User: The target is a TlpA family protein disulfide reductase from Bacteroidota.

Target sequence: MKNLFLMLLAASLFVSCGDKVSSKERQQSSVEVEDNQSNYALDVYNFEGFESFLSRKDDKTYVINFWATWCAPCIKELPYFEIVNKKYSGNNVEVILVSLDFPKQYEKKLIPFIEKKKLESKVIALDDPKMNDWIPKIDEDWSGAIPATIIYNKDKSQFYERSFNLEELENELKQFITL

Starting nanobody, numbered sequentially: EVQLQASGGGLVQAGGSLRLSCAASGRIDDEAIRAWFRQAPGKEREFVTAIIWLTGLPSYTDSVKGRFTISRDNAKNTVYLEMNSLKPEDTAVYYCATFTEDDYGFLTGSSDYIYWGQGTQVTVSS

Predicted structure:
Amino acid sequence: MKNLFLMLLAASLFVSCGDKVSSKERQQSSVEVEDNQSNYALDVYNFEGFESFLSRKDDKTYVINFWATWCAPCIKELPYFEIVNKKYSGNNVEVILVSLDFPKQYEKKLIPFIEKKKLESKVIALDDPKMNDWIPKIDEDWSGAIPATIIYNKDKSQFYERSFNLEELENELKQFITL
Amino acid sequence: EVQLQASGGGLVQAGGSLRLSCAASGRIDDEAIRAWFRQAPGKEREFVTAIIWLTGLPSYTDSVKGRFTISRDNAKNTVYLEMNSLKPEDTAVYYCATFTEDDYGFLTGSSDYIYWGQGTQVTVSS
Repeated sequence: MKNLFLMLLAASLFVSCGDKVSSKERQQSSVEVEDNQSNYALDVYNFEGFESFLSRKDDKTYVINFWATWCAPCIKELPYFEIVNKKYSGNNVEVILVSLDFPKQYEKKLIPFIEKKKLESKVIALDDPKMNDWIPKIDEDWSGAIPATIIYNKDKSQFYERSFNLEELENELKQFITL
Repeated sequence: EVQLQASGGGLVQAGGSLRLSCAASGRIDDEAIRAWFRQAPGKEREFVTAIIWLTGLPSYTDSVKGRFTISRDNAKNTVYLEMNSLKPEDTAVYYCATFTEDDYGFLTGSSDYIYWGQGTQVTVSS
């Protein structure tokens, strides 16, 4: 009876030291920062799977941007796509950021970049090494250089092999939407 | 350790052309980024262009797009910068650099590169 009572008191003391247990759970939550990294699920497509993003016939206007973490002019313009995605969501605009980073860079660079910059636009990756095959299918005149952007709706589509400032991006987008 | 050697700079009239070369000695991963940066007098070093070695996929800053072309020669382990329609604003020291896949960071500025070549001066007279 004395040994059982001491074991129950020791169990109660461990439970009543909830600050210690909370500190351990908080440290385990801090150690599980990697779960926060794994909570960002990156969707990866080959070109066949990606093609559906280029041909939607709903009432949305899509802004498809090809970028990578190694592309300085791509990184410079990303805030403008984030602004457009938020500002024009009420006009059925959806920005999709299509990463051309290599798969080896997803965990080291791409996912940390997405989380650090708190990108709110949809990010997908296009992983298809047959670039000479699929680049012309996006636009016959595309050199393959990034940044590159497609703006389209059910009625029309335009390809841009260039970067944008905010005003330039908004001016092009307004050709596709009803304000 | 990788050594980068940039060459091909010089003095040229506005509207002229130059070809810069950056030869690498030592092993660089096929997925490495090879890049050109430039630094004008009194300015910070700025990104000009980059290429993925494996695929040849390039990127250009807006001020050079359509005038400059980056390319690679696998056999010589060399990247080139073909510079056409040169402007006085292109006057700078041009640096080649490479980033390896083992580096953690973002290629938004010069701090993301591990290996730098010595610069080569390009001077465009009006």

Model: All structures and outcomes here are computed predictions, and none is confirmed by experiment.

User: Do L57S, S59L and Y104H together weaken or strengthen predicted binding?

Model: They weaken it greatly in the prediction. In the starting binder's CDR2, Leu57 rests against target Trp70, Leu100, Met131 and Gly144, while Ser59 hydrogen-bonds to the backbone of target Ile146. Tyr104 in CDR3 only grazes target Lys108. The candidate cannot be placed reliably, but losing a hydrophobic anchor and a bonding hydroxyl is a plausible cause.

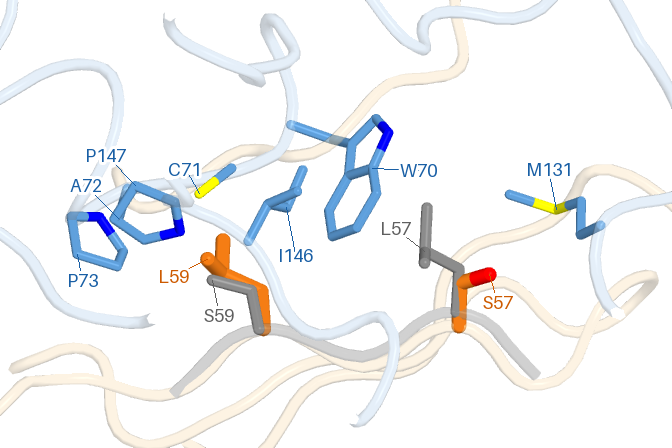
S59L and L57S overlaid on the starting pose near target Trp70, Met131 and Ile146, with old side chains gray, new ones orange and target residues blue. Dashes in these pictures mark polar contacts in a single prediction; only those that persist from model to model count as bonds in the text.

User: How does a candidate with A32D and I52N compare with the starting design?

Model: It is predicted to bind far better, and both edits carry forward. Asp32 in CDR1 brushes target Phe102, where alanine had no lasting contact, and Asn52 meets target Trp70 and Phe102 just as isoleucine did. The binder shifts: its Ile33 reaches Phe102, its Thr55 leaves that ring, and its Leu57 leaves target Trp70 and Leu100. These contacts do not readily explain so large a gain.

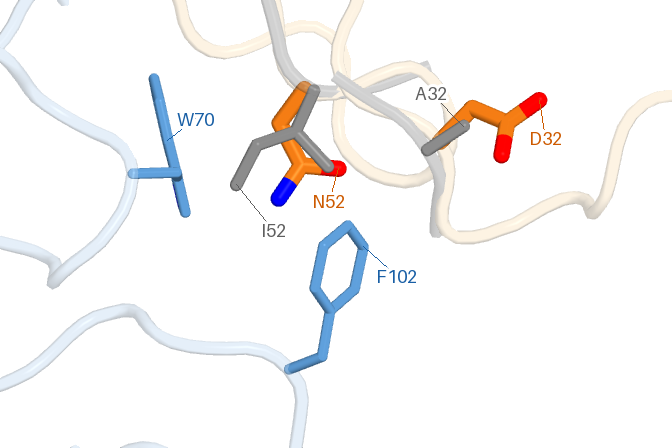
I52N and A32D beside target Trp70 and Phe102, with the old binder overlaid on the new pose.

User: Do E101N and Y104T weaken the interaction?

Model: No, the predicted interaction is essentially unaffected, and neither is kept. Binder Glu101 only skims target Gln105, and asparagine skims Gln105 and Lys108. Thr104 loses the backbone hydrogen bond that Tyr104 made to target Lys109, while binder Ala50 gains contact with target Trp70. That bond appears dispensable or compensated.

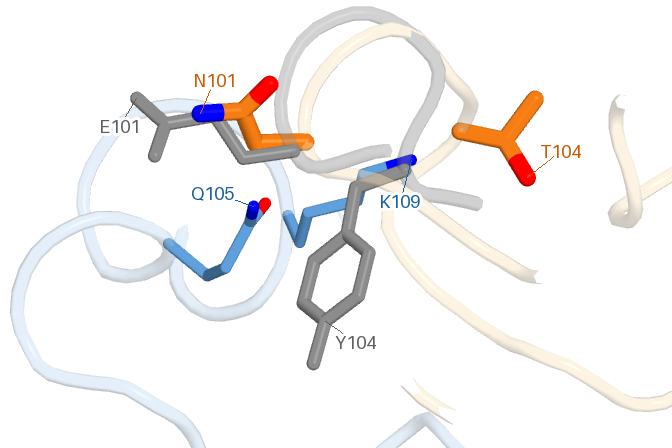
Y104T and E101N near target Gln105 and Lys109, with the old binder overlaid on the new pose.

User: Assume L54Y, P58T and Y104T are introduced. Is binding predicted to drop?

Model: No, it is predicted to rise, making this the best design so far. Tyr54 touches target Phe102 more lightly than leucine did. Thr58 gives up proline's contact with target Ala145 but keeps the backbone hydrogen bond to Ile146, and Thr104 again loses the bond to target Lys109. In the shifted pose, binder Ile33 and Asn52 leave Phe102, Ala50 and Leu57 settle against target Trp70, and Asp30 forms a salt bridge with target Lys104. Y104T brought no gain in the previous pairing, so the CDR2 edits may matter more, though neither is isolated.

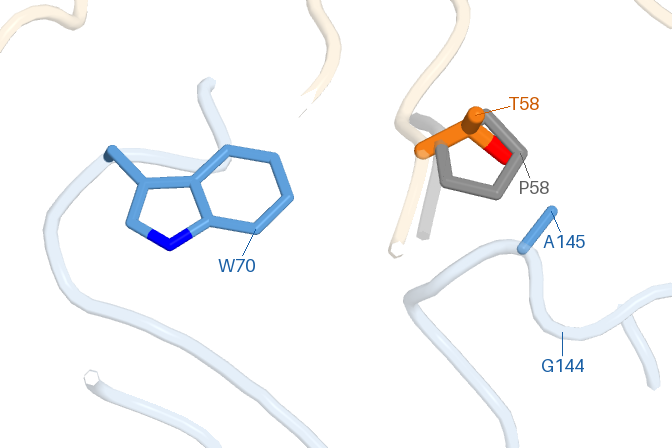
P58T beside target Trp70, Gly144 and Ala145.

User: Does a candidate with F99N and L107F hold the target more tightly?

Model: Seemingly not; its predicted grip stays similar, so the edits are dropped. In CDR3, Phe99 lay against target Lys109 and Leu107 against target Trp70. The pose moves and neither replacement finds a steady partner, suggesting that those contacts contribute little.

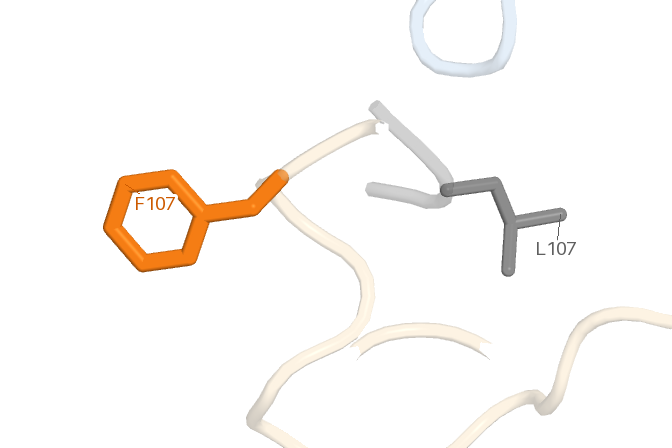
L107F with the old binder overlaid on the new pose and no target residue close enough to draw.

User: Do I33T and S59Y weaken or strengthen binding?

Model: They weaken predicted binding sharply, leaving no dependable pose. Binder Ile33 leaned on target Trp70, while Ser59 sat against target Cys71 and bonded to the Ile146 backbone. Threonine offers less hydrophobic surface, and tyrosine, like leucine earlier, may be too big for the serine's place. Either edit could be responsible.

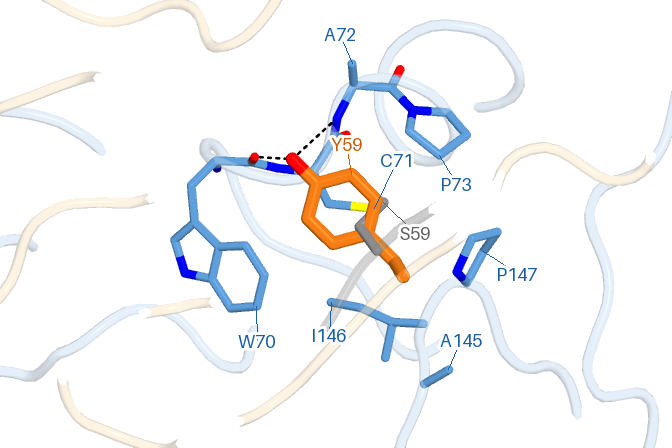
S59Y among target Trp70, Cys71, Pro73 and Ile146.

User: How does A50L with L57R compare with the best design so far?

Model: It falls far short in predicted affinity, and its placement is uncertain. Binder Ala50 fitted against target Trp70, where leucine may crowd the ring. Arginine at 57 would bring a charge into the nonpolar patch of target Trp70, Leu100 and Met131 that leucine covered.

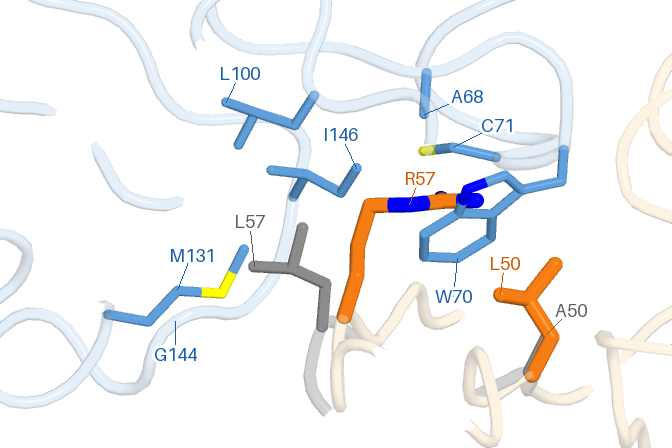
L57R and A50L overlaid on the earlier pose near target Trp70, Leu100 and Met131.

User: Do L57N, D103N and G105D weaken the interaction?

Model: Yes, the modelled interaction weakens greatly. Asn57 stays against target Trp70 and Met131 and bonds to the Gly144 backbone, but loses Leu100. In CDR3, the backbone hydrogen bonds from positions 103 and 105 to target Lys109 vanish. The shifted binder also loses Asp30's salt bridge and Leu107's contact with Trp70. A polar residue at 57 and the loss of flexible Gly105 could both contribute.

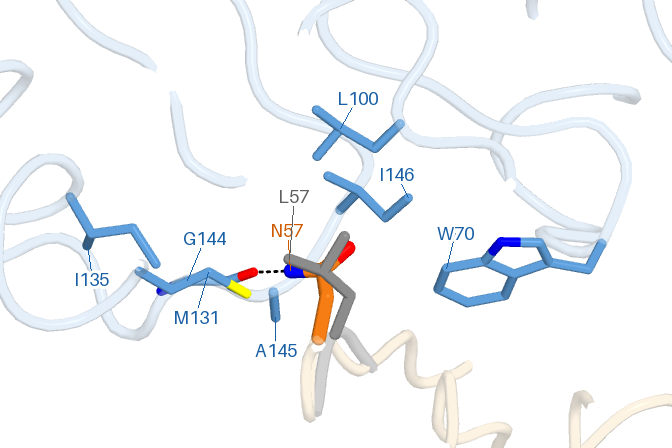
L57N near target Trp70, Leu100, Met131 and Gly144.

User: Assume N52S and Y54N are introduced. Is binding predicted to drop?

Model: No, it is predicted to stay level, and the best design so far stands. Despite a shift in pose, Ser52 meets target Trp70 as asparagine did, and Asn54 lies against target Phe102, which tyrosine only brushed. A small polar residue seems sufficient at 52, and 54 apparently needs no ring.

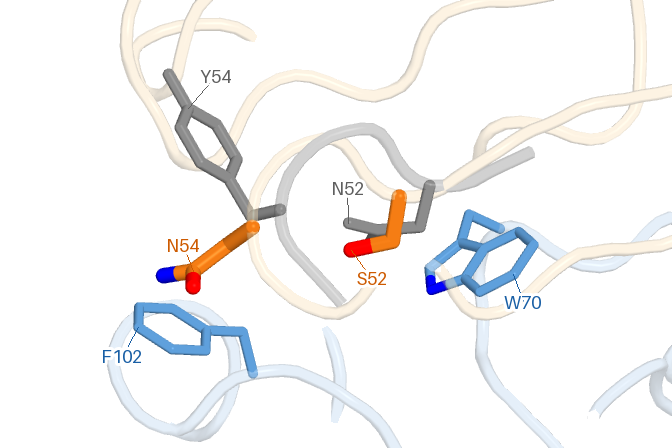
Y54N and N52S beside target Trp70 and Phe102.

User: Does a candidate with A50D, L57G and T108S hold on more tightly?

Model: Seemingly not; its predicted grip loosens greatly. Asp50 puts a charge against target Trp70 in place of alanine's methyl. Gly57 has no side chain to cover the nonpolar patch, and Ser108 in CDR3 loses threonine's contacts with target Ala72 and Ile75. The binder moves, breaking the hydrogen bonds from its Ser59 and Gly105. Each edit removes nonpolar surface, which may explain the drop.

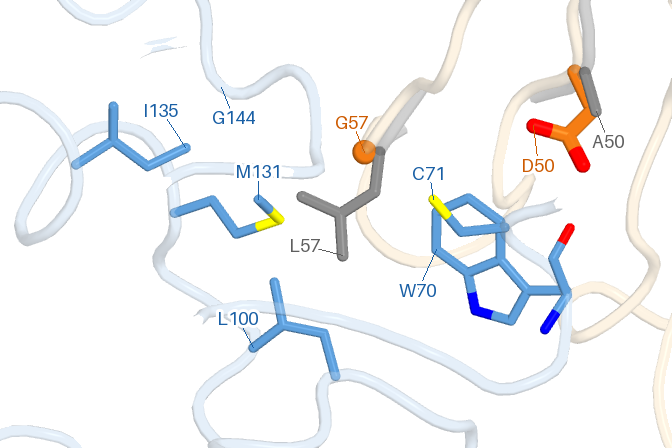
L57G and A50D near target Trp70, Leu100 and Met131.

User: Do N52R, Y54F and T108E weaken or strengthen binding?

Model: They weaken it greatly in the prediction. Arg52 leaves target Trp70 for Phe102, which Phe54 grazes just as tyrosine did. Glu108 loses target Ala72, keeps Ile75 and forms a salt bridge with Lys117. The shifted binder also gains contacts with target Ile146 and Pro112, so added contacts need not help. Arginine may be too long for position 52, though it is not tested alone.

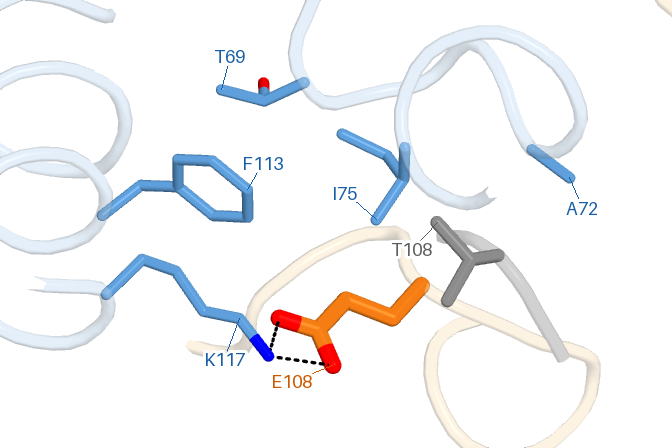
T108E near target Ala72, Ile75 and Lys117.

User: How does D30S with L57F compare with the best design so far?

Model: It matches it closely in predicted affinity and is not adopted. Ser30 gives up aspartate's salt bridge to target Lys104. Phe57 keeps leucine's partners and extends to target Trp134, Ile135, Trp142 and Gly144. As the pose shifts, binder Thr58 gains a backbone bond to Gly144 and Ser59 loses its bond to target Ile146. The patch seems to accept a larger hydrophobic residue, although gains and losses may cancel.

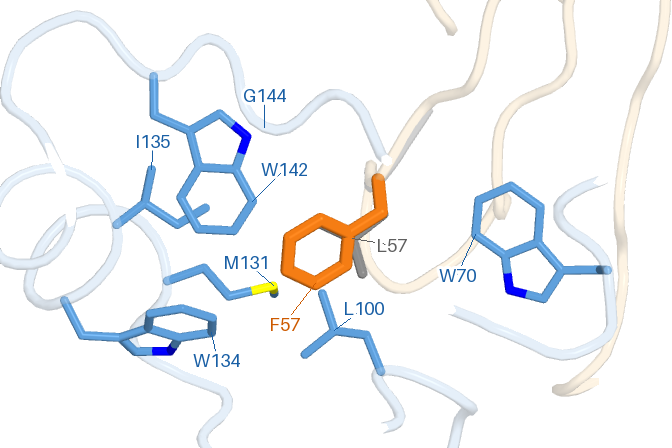
L57F among target Trp70, Leu100, Met131, Trp134, Ile135 and Trp142.

User: Do I33N, Y54R and T108S weaken the interaction?

Model: Yes, the predicted interaction weakens. Asn33 still meets target Trp70, but with a polar amide replacing isoleucine's hydrocarbon. Arg54 lies more fully on target Phe102 than tyrosine did, while Ser108 again loses target Ala72 and Ile75. The pose shifts, and binder Glu101 takes over from Asp30 in pairing with target Lys104. Reduced hydrophobic contact at 33 or 108 is a possible cause.

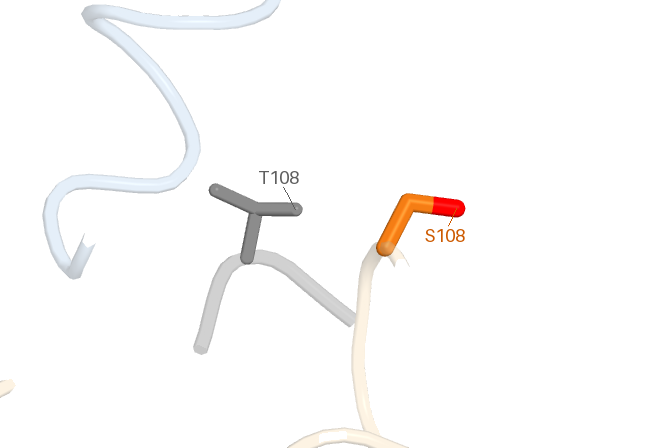
T108S with the old binder overlaid on the new pose and no target residue close enough to draw.

User: Assume D103G and L107G are introduced. Is binding predicted to drop?

Model: No, it is predicted to rise, and both edits carry forward. Gly103 keeps aspartate's backbone bond to target Lys109, while Gly107 retains only a trace of leucine's contact with target Trp70. The binder resettles: its Phe106 reaches target Thr69, its Ser59 reaches target Pro73, and its Glu101 replaces Asp30 opposite target Lys104. Ala50's contact with Trp70 and Ser59's hydrogen bond disappear. The glycines may let CDR3 adopt a better-fitting shape.

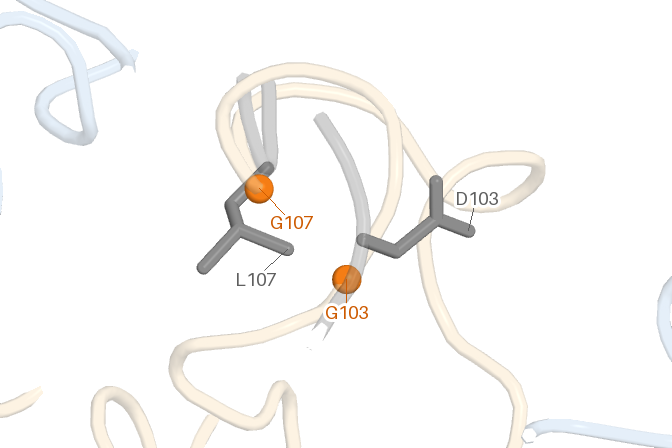
D103G and L107G with the old binder overlaid on the new pose and no target residue close enough to draw.

User: Does a candidate with E101D and T104V hold on more tightly?

Model: Seemingly not; its predicted grip stays similar, and neither edit is kept. The shorter Asp101 pairs with target Lys108 instead of Lys104, which binder Asp30 picks up again. Val104 loses threonine's faint touch on target Lys109. These salt bridges appear interchangeable.

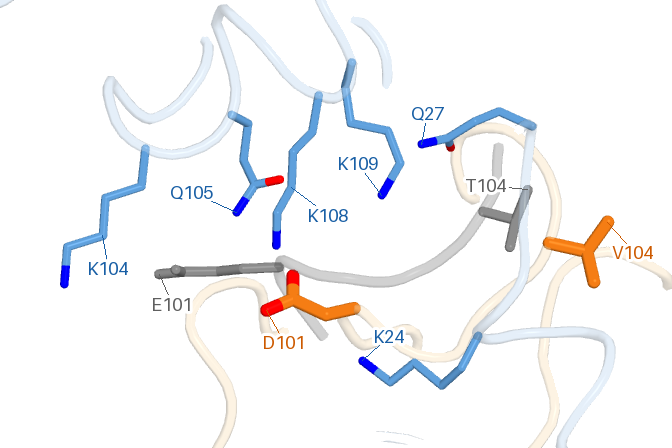
E101D and T104V near target Lys104, Gln105, Lys108 and Lys109.

User: Do F106T, T108E and I114D weaken or strengthen binding?

Model: Neither; predicted binding is steady, so the edits are left out. Thr106 keeps target Thr69 but loses phenylalanine's contacts with Lys109 and Phe113. Glu108 trades target Trp70 and Ala72 for Ile75 and a salt bridge to Lys117. Binder position 114 has no steady contact either way. Binder Ala50 and Phe99 meet Trp70 and Ser59 regains its hydrogen bond, perhaps offsetting the losses. Glutamate at 108 is tolerated here, which casts more suspicion on N52R in the earlier combination.

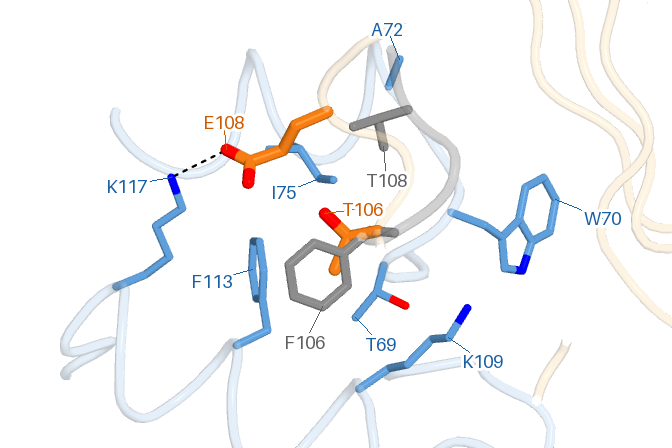
T108E and F106T near target Thr69, Ile75, Phe113 and Lys117.

User: Which design is best overall, and what does this target want from a binder?

Model: The best carries A32D, I52N, L54Y, P58T, D103G, Y104T and L107G. It has a confidently modelled interface and is predicted to bind far better than the start.

Final sequence: EVQLQASGGGLVQAGGSLRLSCAASGRIDDEDIRAWFRQAPGKEREFVTAINWYTGLTSYTDSVKGRFTISRDNAKNTVYLEMNSLKPEDTAVYYCATFTEDGTGFGTGSSDYIYWGQGTQVTVSS

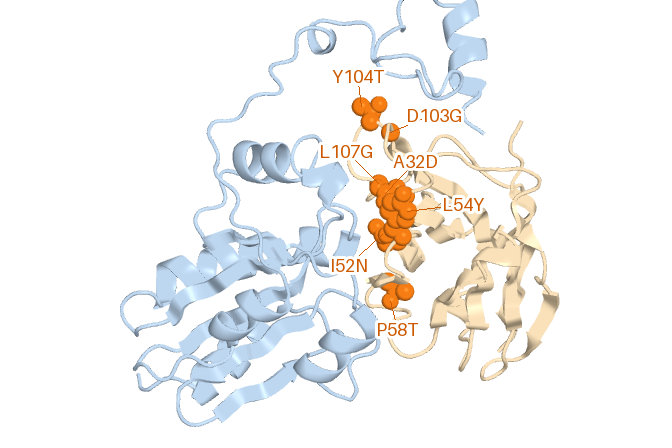
The final complex, with the target pale blue, the binder pale orange and side chains that differ from the start as orange spheres.

The predictions favor a binder that surrounds target Trp70 and covers the neighboring Leu100 and Met131, though grouped edits make each position's role an inference. On the binder, they favor leucine or phenylalanine at 57, isoleucine at 33, alanine at 50, a small polar residue at 52 and serine at 59. Thr58 supplies backbone bonds to target Gly144 and Ile146, while position 54 is more permissive.

In CDR3, they favor glycines at 103, 105 and 107, with backbone bonds from 103 and 105 to target Lys109, threonine or glutamate at 108, and an acidic residue at 101 facing the target's lysines. Framework contacts complete the interface: binder Phe47 with target Ala72, Tyr60 with Ala145, Asp62 with Ser163 and Lys65 with Glu161.

The changes to avoid, judging by the candidates predicted to bind worse, are polar, charged or absent side chains at 57, bulk at 59, bulk or charge at 50, arginine at 52, polar residues at 33, aspartate at 105 and serine at 108.